# Editing a nanobody against ribonuclease VapC

A tryptophan on a helix is the most distinctive residue of the surface considered here, part of ribonuclease VapC from Actinomycetes. The binder is a nanobody, whose variable loops are CDR1, CDR2 and CDR3. All structures and binding changes come from computation, not laboratory measurement.

Target sequence: MTYLLDTNVISELRKSSRVANPSVRAWVAARRPSELYLSVITVMEIEIGIGRVERRDSVQGKRLRSWLEDEVLDVFAGRILDLDLASARRAAQSHVPDPRPERDTMIAATASEHGMTVVTRNTKDFSQLGVPTIDPWTS

Starting nanobody: QVQLVESGGGLVQVGGSLRLSCVVSGSTFSRSWIGWYRQAPGKRREMVADIVLGTLTMYAGSVKGRFTISRDNAKKTSYLQMNNVKPEDTGVYYCRLDNDKEYWGQGTQVTVSS

Predicted starting complex, target first:
């Protein structure tokens, strides 16, 4: 089984072991690296967050930048999924009849096109998009 | 060809310390999940410590606070520092590497004696 990790999971795992939620840490540790993927949309969300911090606090921004470049992108090399044409078309369909958060629809469409389960704290948002979800905070 | 070579096992007194090393060759190390497992006579192999996603460390409850896993990416080496050892820590300790495939070392014996 393969899993697409949402931004909130990756952000939680960056925290120290004293602060990070133990259920999230345990859930991830019970996986194999070949089972875990990111969407490019998740990477984009991380980049946006880092850019905001860099404007307010250049020291912390540099630490987060190093974390992204030296840990996240390295660890997930080969497992970061693009938003291809099929996924983009599927994501667009999720906006009719009712508009949805755009980034969530893109992540959900990516998971659907690859037969993956979305791992997120926000399971209601993703389950309404018709993709299997897991909340590692309660698992 | 991927090779995992454990070293540092041996005889240690109760309450003592021992450091195990696992040198990895033939595979990318920095992206891999690294672990130490152990098997006591007549028991199943159990997880002792893992480093997953580069920096996330997990420990078996029985060793938490006493053992520390670490890694040196430049040397492609995983370490298990075993402090305040107990008789129940006796067993064969295996290094584990997981990336696209799962790899195991041949094991190193740790014997805790009074």
């Amino acid at each position: 089984m393969t899993y697409l990790l949402d931004t909130n999971v990756i952000s939680e795992l960056r925290k120290s072991s004293r602060v990070a939620n133990p259920s999230v840490r345990a859930w991830v540790a019970a996986r194999r690296p070949s089972e875990l993927y990111l969407s490019v949309i998740t990477v984009m969300e991380i980049e946006i967050g880092i850019g905001r911090v860099e404007r307010r606090d250049s020291v912390q921004g540099k630490r987060l930048r190093s974390w992204l470049e030296d840990e996240v992108l390295d660890v997930f090399a080969g497992r970061i999924l693009d938003l291809d044409l099929a996924s983009a078309r599927r994501a667009a369909q999720s906006h009719v009849p009712d508009p949805r958060p755009e980034r969530d629809t893109m992540i959900a469409a990516t998971a659907s096109e690859h037969g993956m389960t979305v791992v997120t704290r926000n399971t209601k948002d993703f389950s309404q998009l018709g993709v299997p979800t897991i909340d590692p905070w309660t698992s | 060809q991927v090779q995992l070579v454990e070293s540092g096992g041996g005889l240690v007194q109760v309450g003592g310390s021992l450091r195990l090393s696992c040198v990895v060759s033939g595979s990318t190390f920095s992206r891999s999940w690294i672990g130490w497992y152990r098997q006591a006579p007549g028991k199943r192999r159990e997880m002792v410590a893992d480093i997953v996603l580069g920096t996330l460390t997990m420990y078996a409850g029985s060793v938490k606070g006493r053992f520390t896993i670490s890694r040196d990416n430049a040397k492609k080496t995983s370490y298990l520092q075993m402090n305040n050892v107990k008789p129940e820590d006796t067993g064969v300790y295996y290094c584990r590497l997981d990336n696209d495939k799962e790899y195991w070392g041949q094991g190193t014996q740790v014997t805790v004696s009074s």

Each step edits the working design, meaning the best sequence so far.

## Step 1: L53F

What happens when CDR2's Leu53 becomes phenylalanine? The starting nanobody cannot be placed reliably on VapC, so its contacts are unknown.

Predicted binding is essentially unchanged, and the edit is dropped. Phe53 rests against target Ile10, Leu13, Val28, Val75 and Phe76, but reaching this hydrophobic patch brings no clear gain.

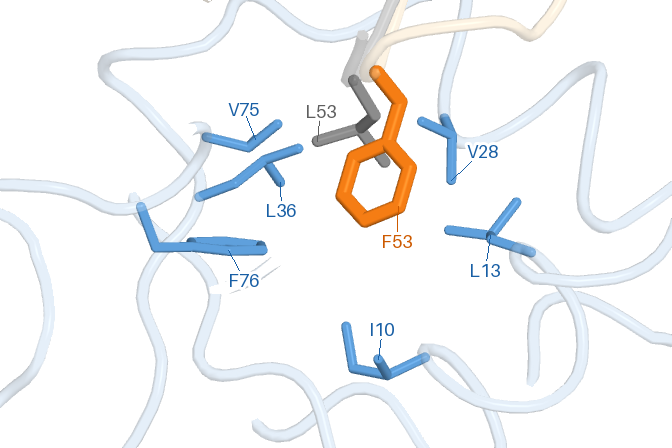
L53F is shown with the old side chain gray, the new one orange and target residues, including Leu13, Val28 and Phe76, blue. The close-ups each come from a single predicted structure, whose polar contacts are dashed; only those that persist from model to model count as bonds in the text.

## Step 2: W33F + V52R

How do a smaller ring at CDR1's Trp33 and a charge at CDR2's Val52 fare, where neither has known partners?

The pair scores below the working design, and its placement is uncertain. Losing tryptophan's hydrogen-bond donor or adding a long charged chain could be responsible.

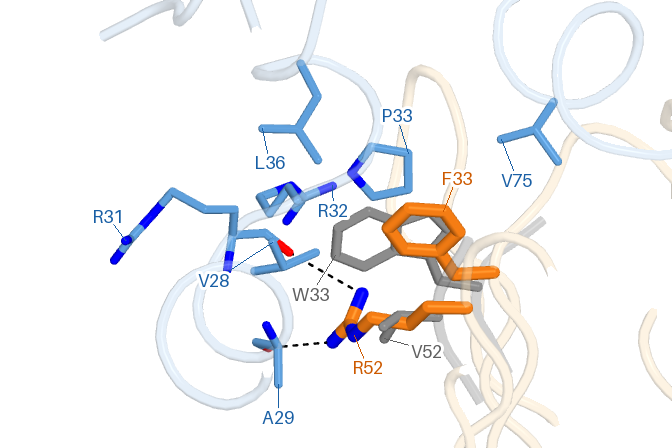
W33F + V52R appears with target Val28, Ala29, Pro33 and Val75.

## Step 3: L53V + L56Y + D100R

What if CDR2's Leu53 shrinks, nearby Leu56 turns aromatic and CDR3's Asp100 reverses charge, all without known contacts?

Predicted binding is reduced. No dependable complex emerges to explain why.

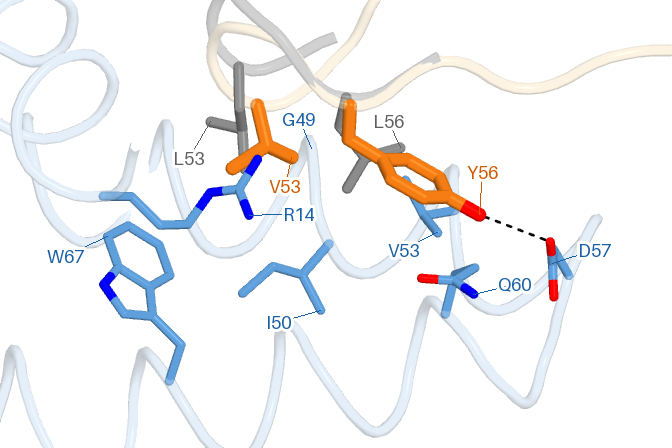
L53V + L56Y is drawn near target Arg14, Gln60 and Trp67, with the old binder laid onto the new pose.

## Step 4: L53Q + L56F + D98R

Still without contacts to consult, what follows from making the binder's Leu53 polar, Leu56 aromatic and CDR3's Asp98 positive?

This variant is less likely to bind, by the model. Its position is unresolved, so no single edit can be blamed.

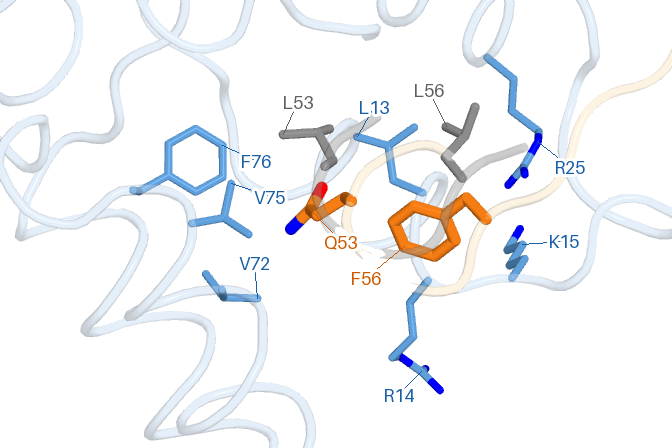
L53Q + L56F appears with target Leu13, Arg25, Val75 and Phe76.

## Step 5: D100G

Does removing the side chain of CDR3's Asp100, whose partners are unknown, make a difference?

The edit is predicted to be damaging, and no reliable placement results. Glycine may leave the loop too flexible.

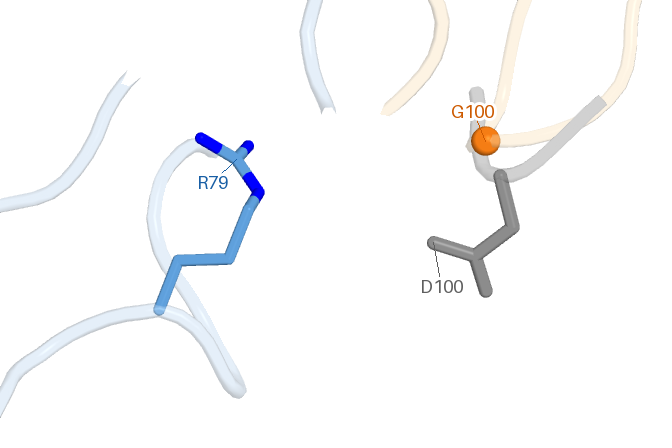
D100G is shown with target Arg79.

## Step 6: S30T + L56R + R96H

What about editing Ser30 in CDR1, Leu56 in CDR2 and Arg96 in CDR3, none with established contacts?

Predicted binding is weaker, so the starting sequence remains the working design. The complex is too uncertain to suggest a cause.

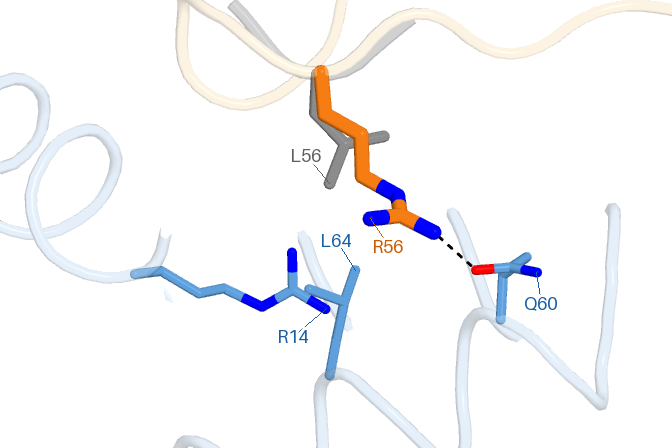
L56R is drawn near target Arg14, Gln60 and Leu64, with the old binder laid onto the new pose.

## Step 7: V52I + N99F

What happens when CDR2's Val52 gains a carbon and CDR3's polar Asn99 becomes aromatic? Neither has known partners.

Predicted binding is greatly improved, and both edits enter the working design. Ile52 lies against target Val28 and Ala29. Phe99 meets target Pro33, Ser34 and Arg79, while its backbone hydrogen-bonds with Ser34. Added nonpolar surface plausibly helps seat the loops, though the two contributions cannot be separated.

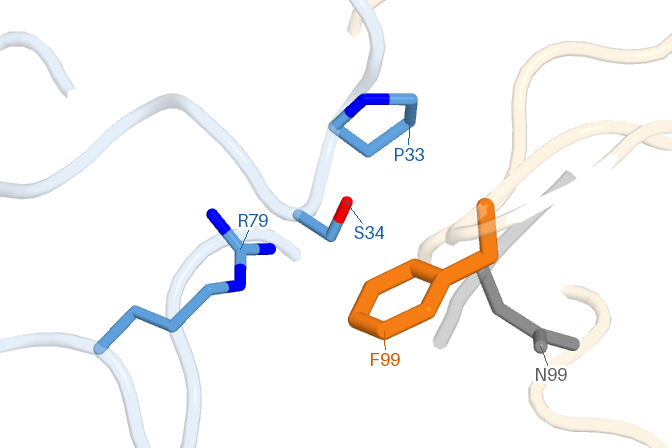
N99F appears with target Pro33, Ser34 and Arg79.

## Step 8: F99L

Can leucine replace the binder's Phe99 against target Pro33, Ser34 and Arg79?

Predicted binding is much weaker, and the nanobody loses its defined placement. Hydrophobicity alone seems insufficient here, and a flat ring probably fits the proline surface better.

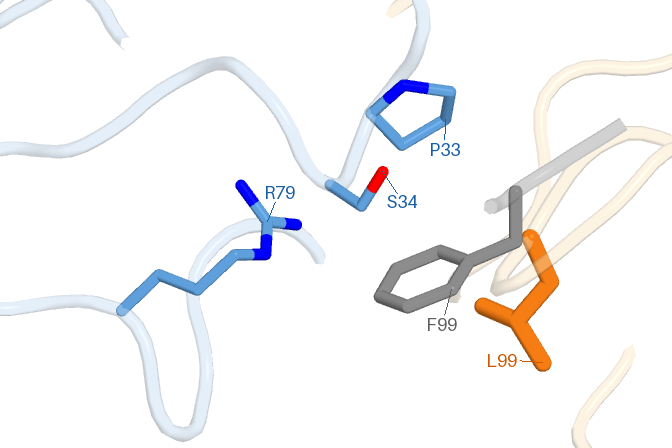
F99L is shown beside target Pro33, Ser34 and Arg79.

## Step 9: R31Y + L56F + F99Y

CDR1's Arg31 touches target Asp74 and Val75 and hydrogen-bonds to Ala77's backbone. Binder Leu56 meets target Leu13 and Arg25, while Phe99 sits at target Pro33, Ser34 and Arg79. How do new aromatics at all three positions fare?

The variant scores far below the working design. Tyr31 touches only Ala77, Phe56 keeps leucine's partners, and Tyr99 adds a hydrogen bond to Arg79. The lost CDR1 contacts may matter, but any of the edits could contribute.

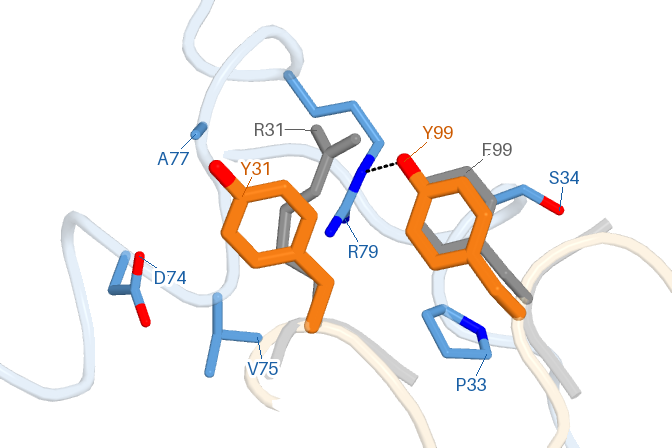
R31Y + F99Y appears with target Pro33, Asp74, Ala77 and Arg79.

## Step 10: S32Q + L53F

What comes of enlarging CDR1's Ser32, which grazes target Pro33, and CDR2's Leu53, which nestles against target Leu13, Val28 and Phe76?

Predicted binding is sharply reduced, with no trustworthy placement. Crowding is a possible cause. L53F is tolerated in step 1, but that different background cannot clear it here.

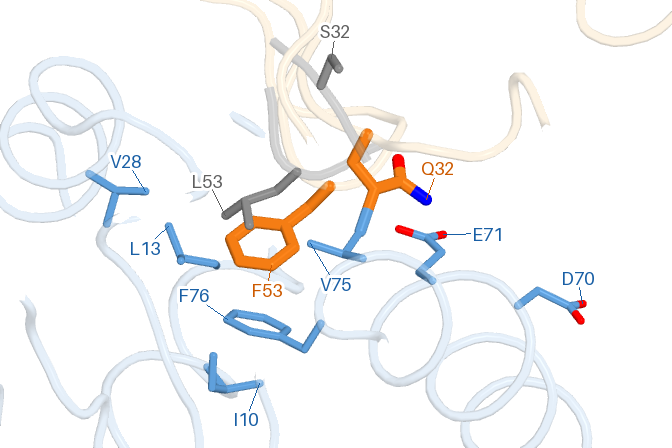
S32Q + L53F is shown with target Leu13, Val28, Val75 and Phe76.

## Step 11: S30G + S32D + F99W

Binder Ser30 hydrogen-bonds to target Asp74, Ser32 brushes target Pro33, and Phe99 contacts target Pro33, Ser34 and Arg79. What if all three change?

The combination is predicted to be very damaging, and the complex becomes uncertain. Glycine removes a bonding hydroxyl, aspartate adds charge and tryptophan may be too large, but their effects are not separated.

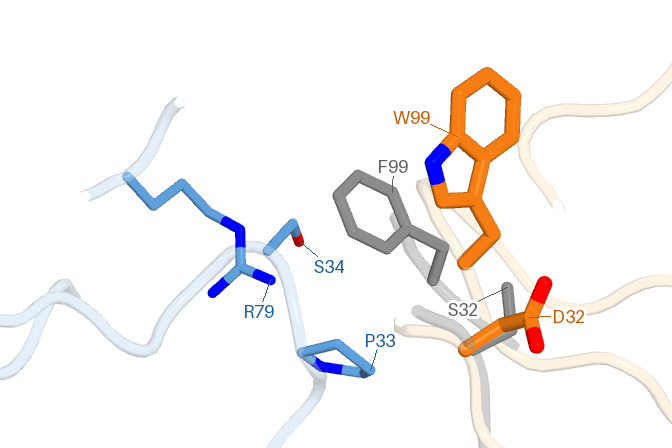
S32D + F99W is drawn with target Pro33, Ser34 and Arg79, the variant laid onto the earlier design's pose.

## Step 12: L56I

Does moving the branch point of CDR2's Leu56, which touches target Leu13 and Arg25, matter?

Predicted binding is stronger, and Ile56 joins the working design. Its side chain meets the same partners, so those contacts do not explain the gain. Branching nearer the backbone may steady the loop.

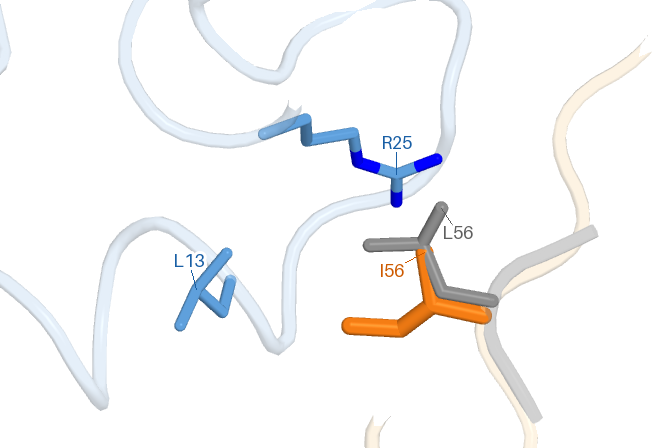
L56I appears with target Leu13 and Arg25.

## Step 13: R31K

Binder Arg31 now touches target Val75 and hydrogen-bonds to Asp74's backbone. Can lysine stand in?

The edit is predicted to be tolerated, with no clear gain, and the working design stays as it is. Lys31 keeps the Val75 contact but loses the hydrogen bond, suggesting that this bond contributes little.

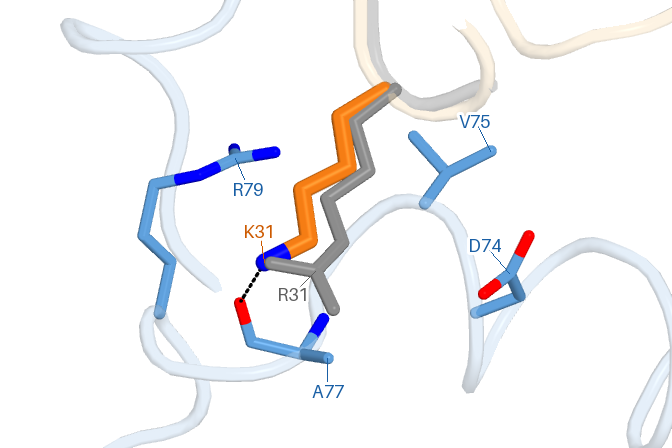
R31K is shown near target Asp74, Val75 and Ala77.

## Step 14: R31K + M58D + D98L

Binder Arg31 contacts target Asp74 and Val75, CDR2's Met58 lies on target Arg25 and Ala29, and CDR3's Asp98 forms a salt bridge with target Arg32. What does replacing them together do?

The variant scores far above the working design, and all three edits are carried forward. Lys31 keeps Val75, Asp58 touches Arg25, and Leu98 gives up the salt bridge while lying against target Arg32 and Pro33.

Elsewhere, target Arg25 gains a salt bridge with binder Asp50 and packs with Ile52 instead of Ile56. Binder Trp33 reaches target Val75, and Phe99 leaves target Arg79.

Since R31K alone is neutral, the gain probably comes from extra negative charge near Arg25, nonpolar contact at Pro33, or both.

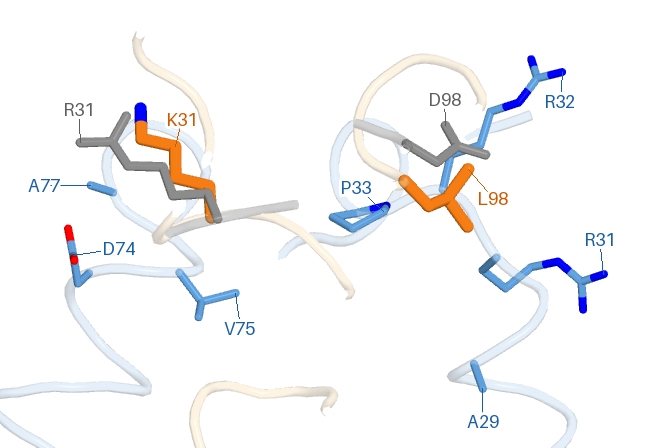
R31K + D98L appears with target Arg32, Pro33, Asp74 and Val75.

## Step 15: D50N + F99M

What if CDR2's Asp50, paired with target Arg25, becomes neutral, while Phe99, against target Pro33 and Ser34, becomes methionine?

The result is far less likely to bind, by the model. Asn50 loses the salt bridge and only skims target Ala29, and neighbouring CDR2 contacts with Arg25 rearrange. Met99 retains phenylalanine's partners and backbone bonds. The lost charge pair is a plausible cause, though the missing ring may also count.

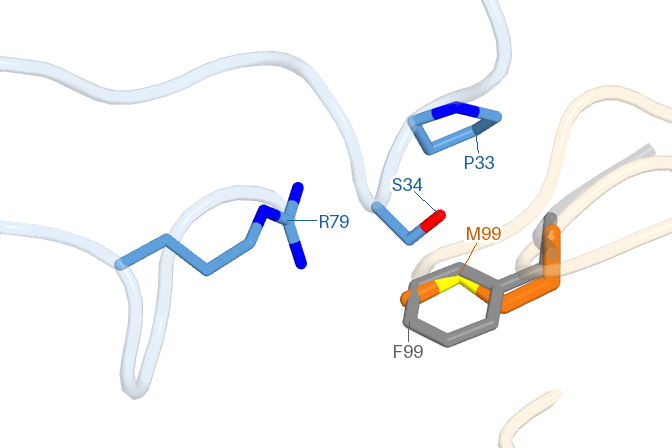
F99M is shown with target Pro33, Ser34 and Arg79.

## Step 16: F99T

How does threonine fare in place of binder Phe99, which covers target Pro33 and Ser34 and bonds to the latter through its backbone?

Predicted binding is reduced. Thr99 makes only glancing contact with target Arg32, Pro33 and Ser34, the backbone bonds disappear, and binder Trp33 loses target Leu36. A larger side chain may help hold this backbone in place.

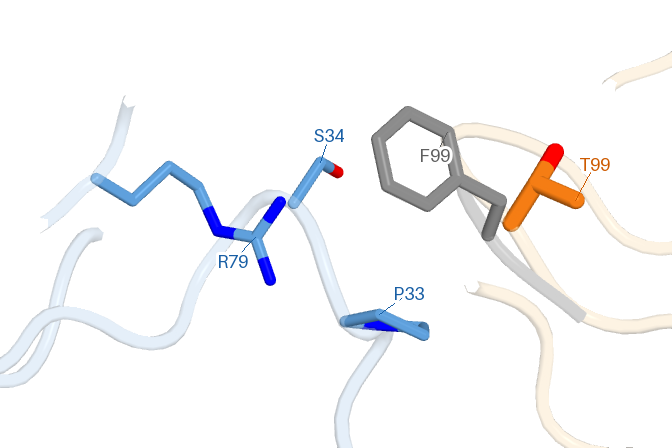
F99T appears beside target Pro33, Ser34 and Arg79.

## The final design: R31K + V52I + L56I + M58D + D98L + N99F

The design from step 14 is the best overall, with a confidently modelled interface and predicted binding far stronger than at the start.

Final sequence: QVQLVESGGGLVQVGGSLRLSCVVSGSTFSKSWIGWYRQAPGKRREMVADIILGTITDYAGSVKGRFTISRDNAKKTSYLQMNNVKPEDTGVYYCRLLFDKEYWGQGTQVTVSS

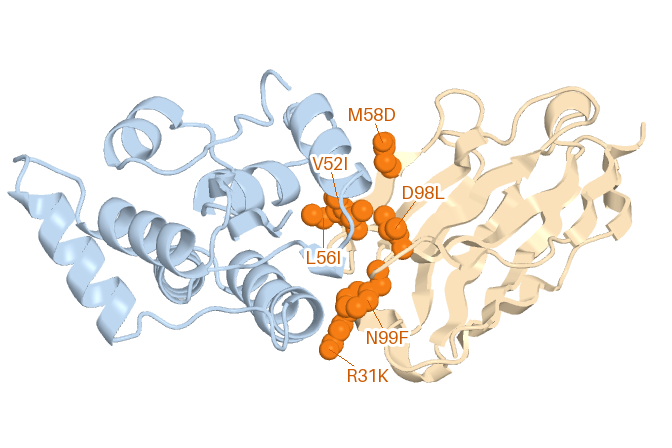
The whole complex shows the target in pale blue and the binder in pale orange, with side chains that differ from the start as orange spheres.

## What this target wants from a binder

In CDR3, the predictions favor phenylalanine at 99, resting on target Pro33 with its backbone bonded to Ser34. Leucine at 98 suits the adjacent surface, although it is never tested alone.

In CDR2, they favor branched hydrophobic residues, with Ile52, Leu53 and Ile56 covering target Leu13, Val28, Ala29 and Phe76. The binder's acidic Asp50 and Asp58 meet target Arg25. Nearby, binder Thr55 and the Leu53 backbone hydrogen-bond to target Trp67, and framework Arg71 pairs with target Glu71.

In CDR1, the favored design keeps Trp33, which touches target Ala29, Pro33, Leu36 and Val75 and bonds to the target backbone. Ser30 bonds to target Asp74, and position 31 accepts lysine or arginine.

The predictions disfavor leucine or threonine at 99 and, in the starting background, glycine at 100. Neutralizing Asp50, replacing Trp33, enlarging Ser32, and putting aromatics or arginine at 56 also look unfavorable, though that evidence comes only from combined edits.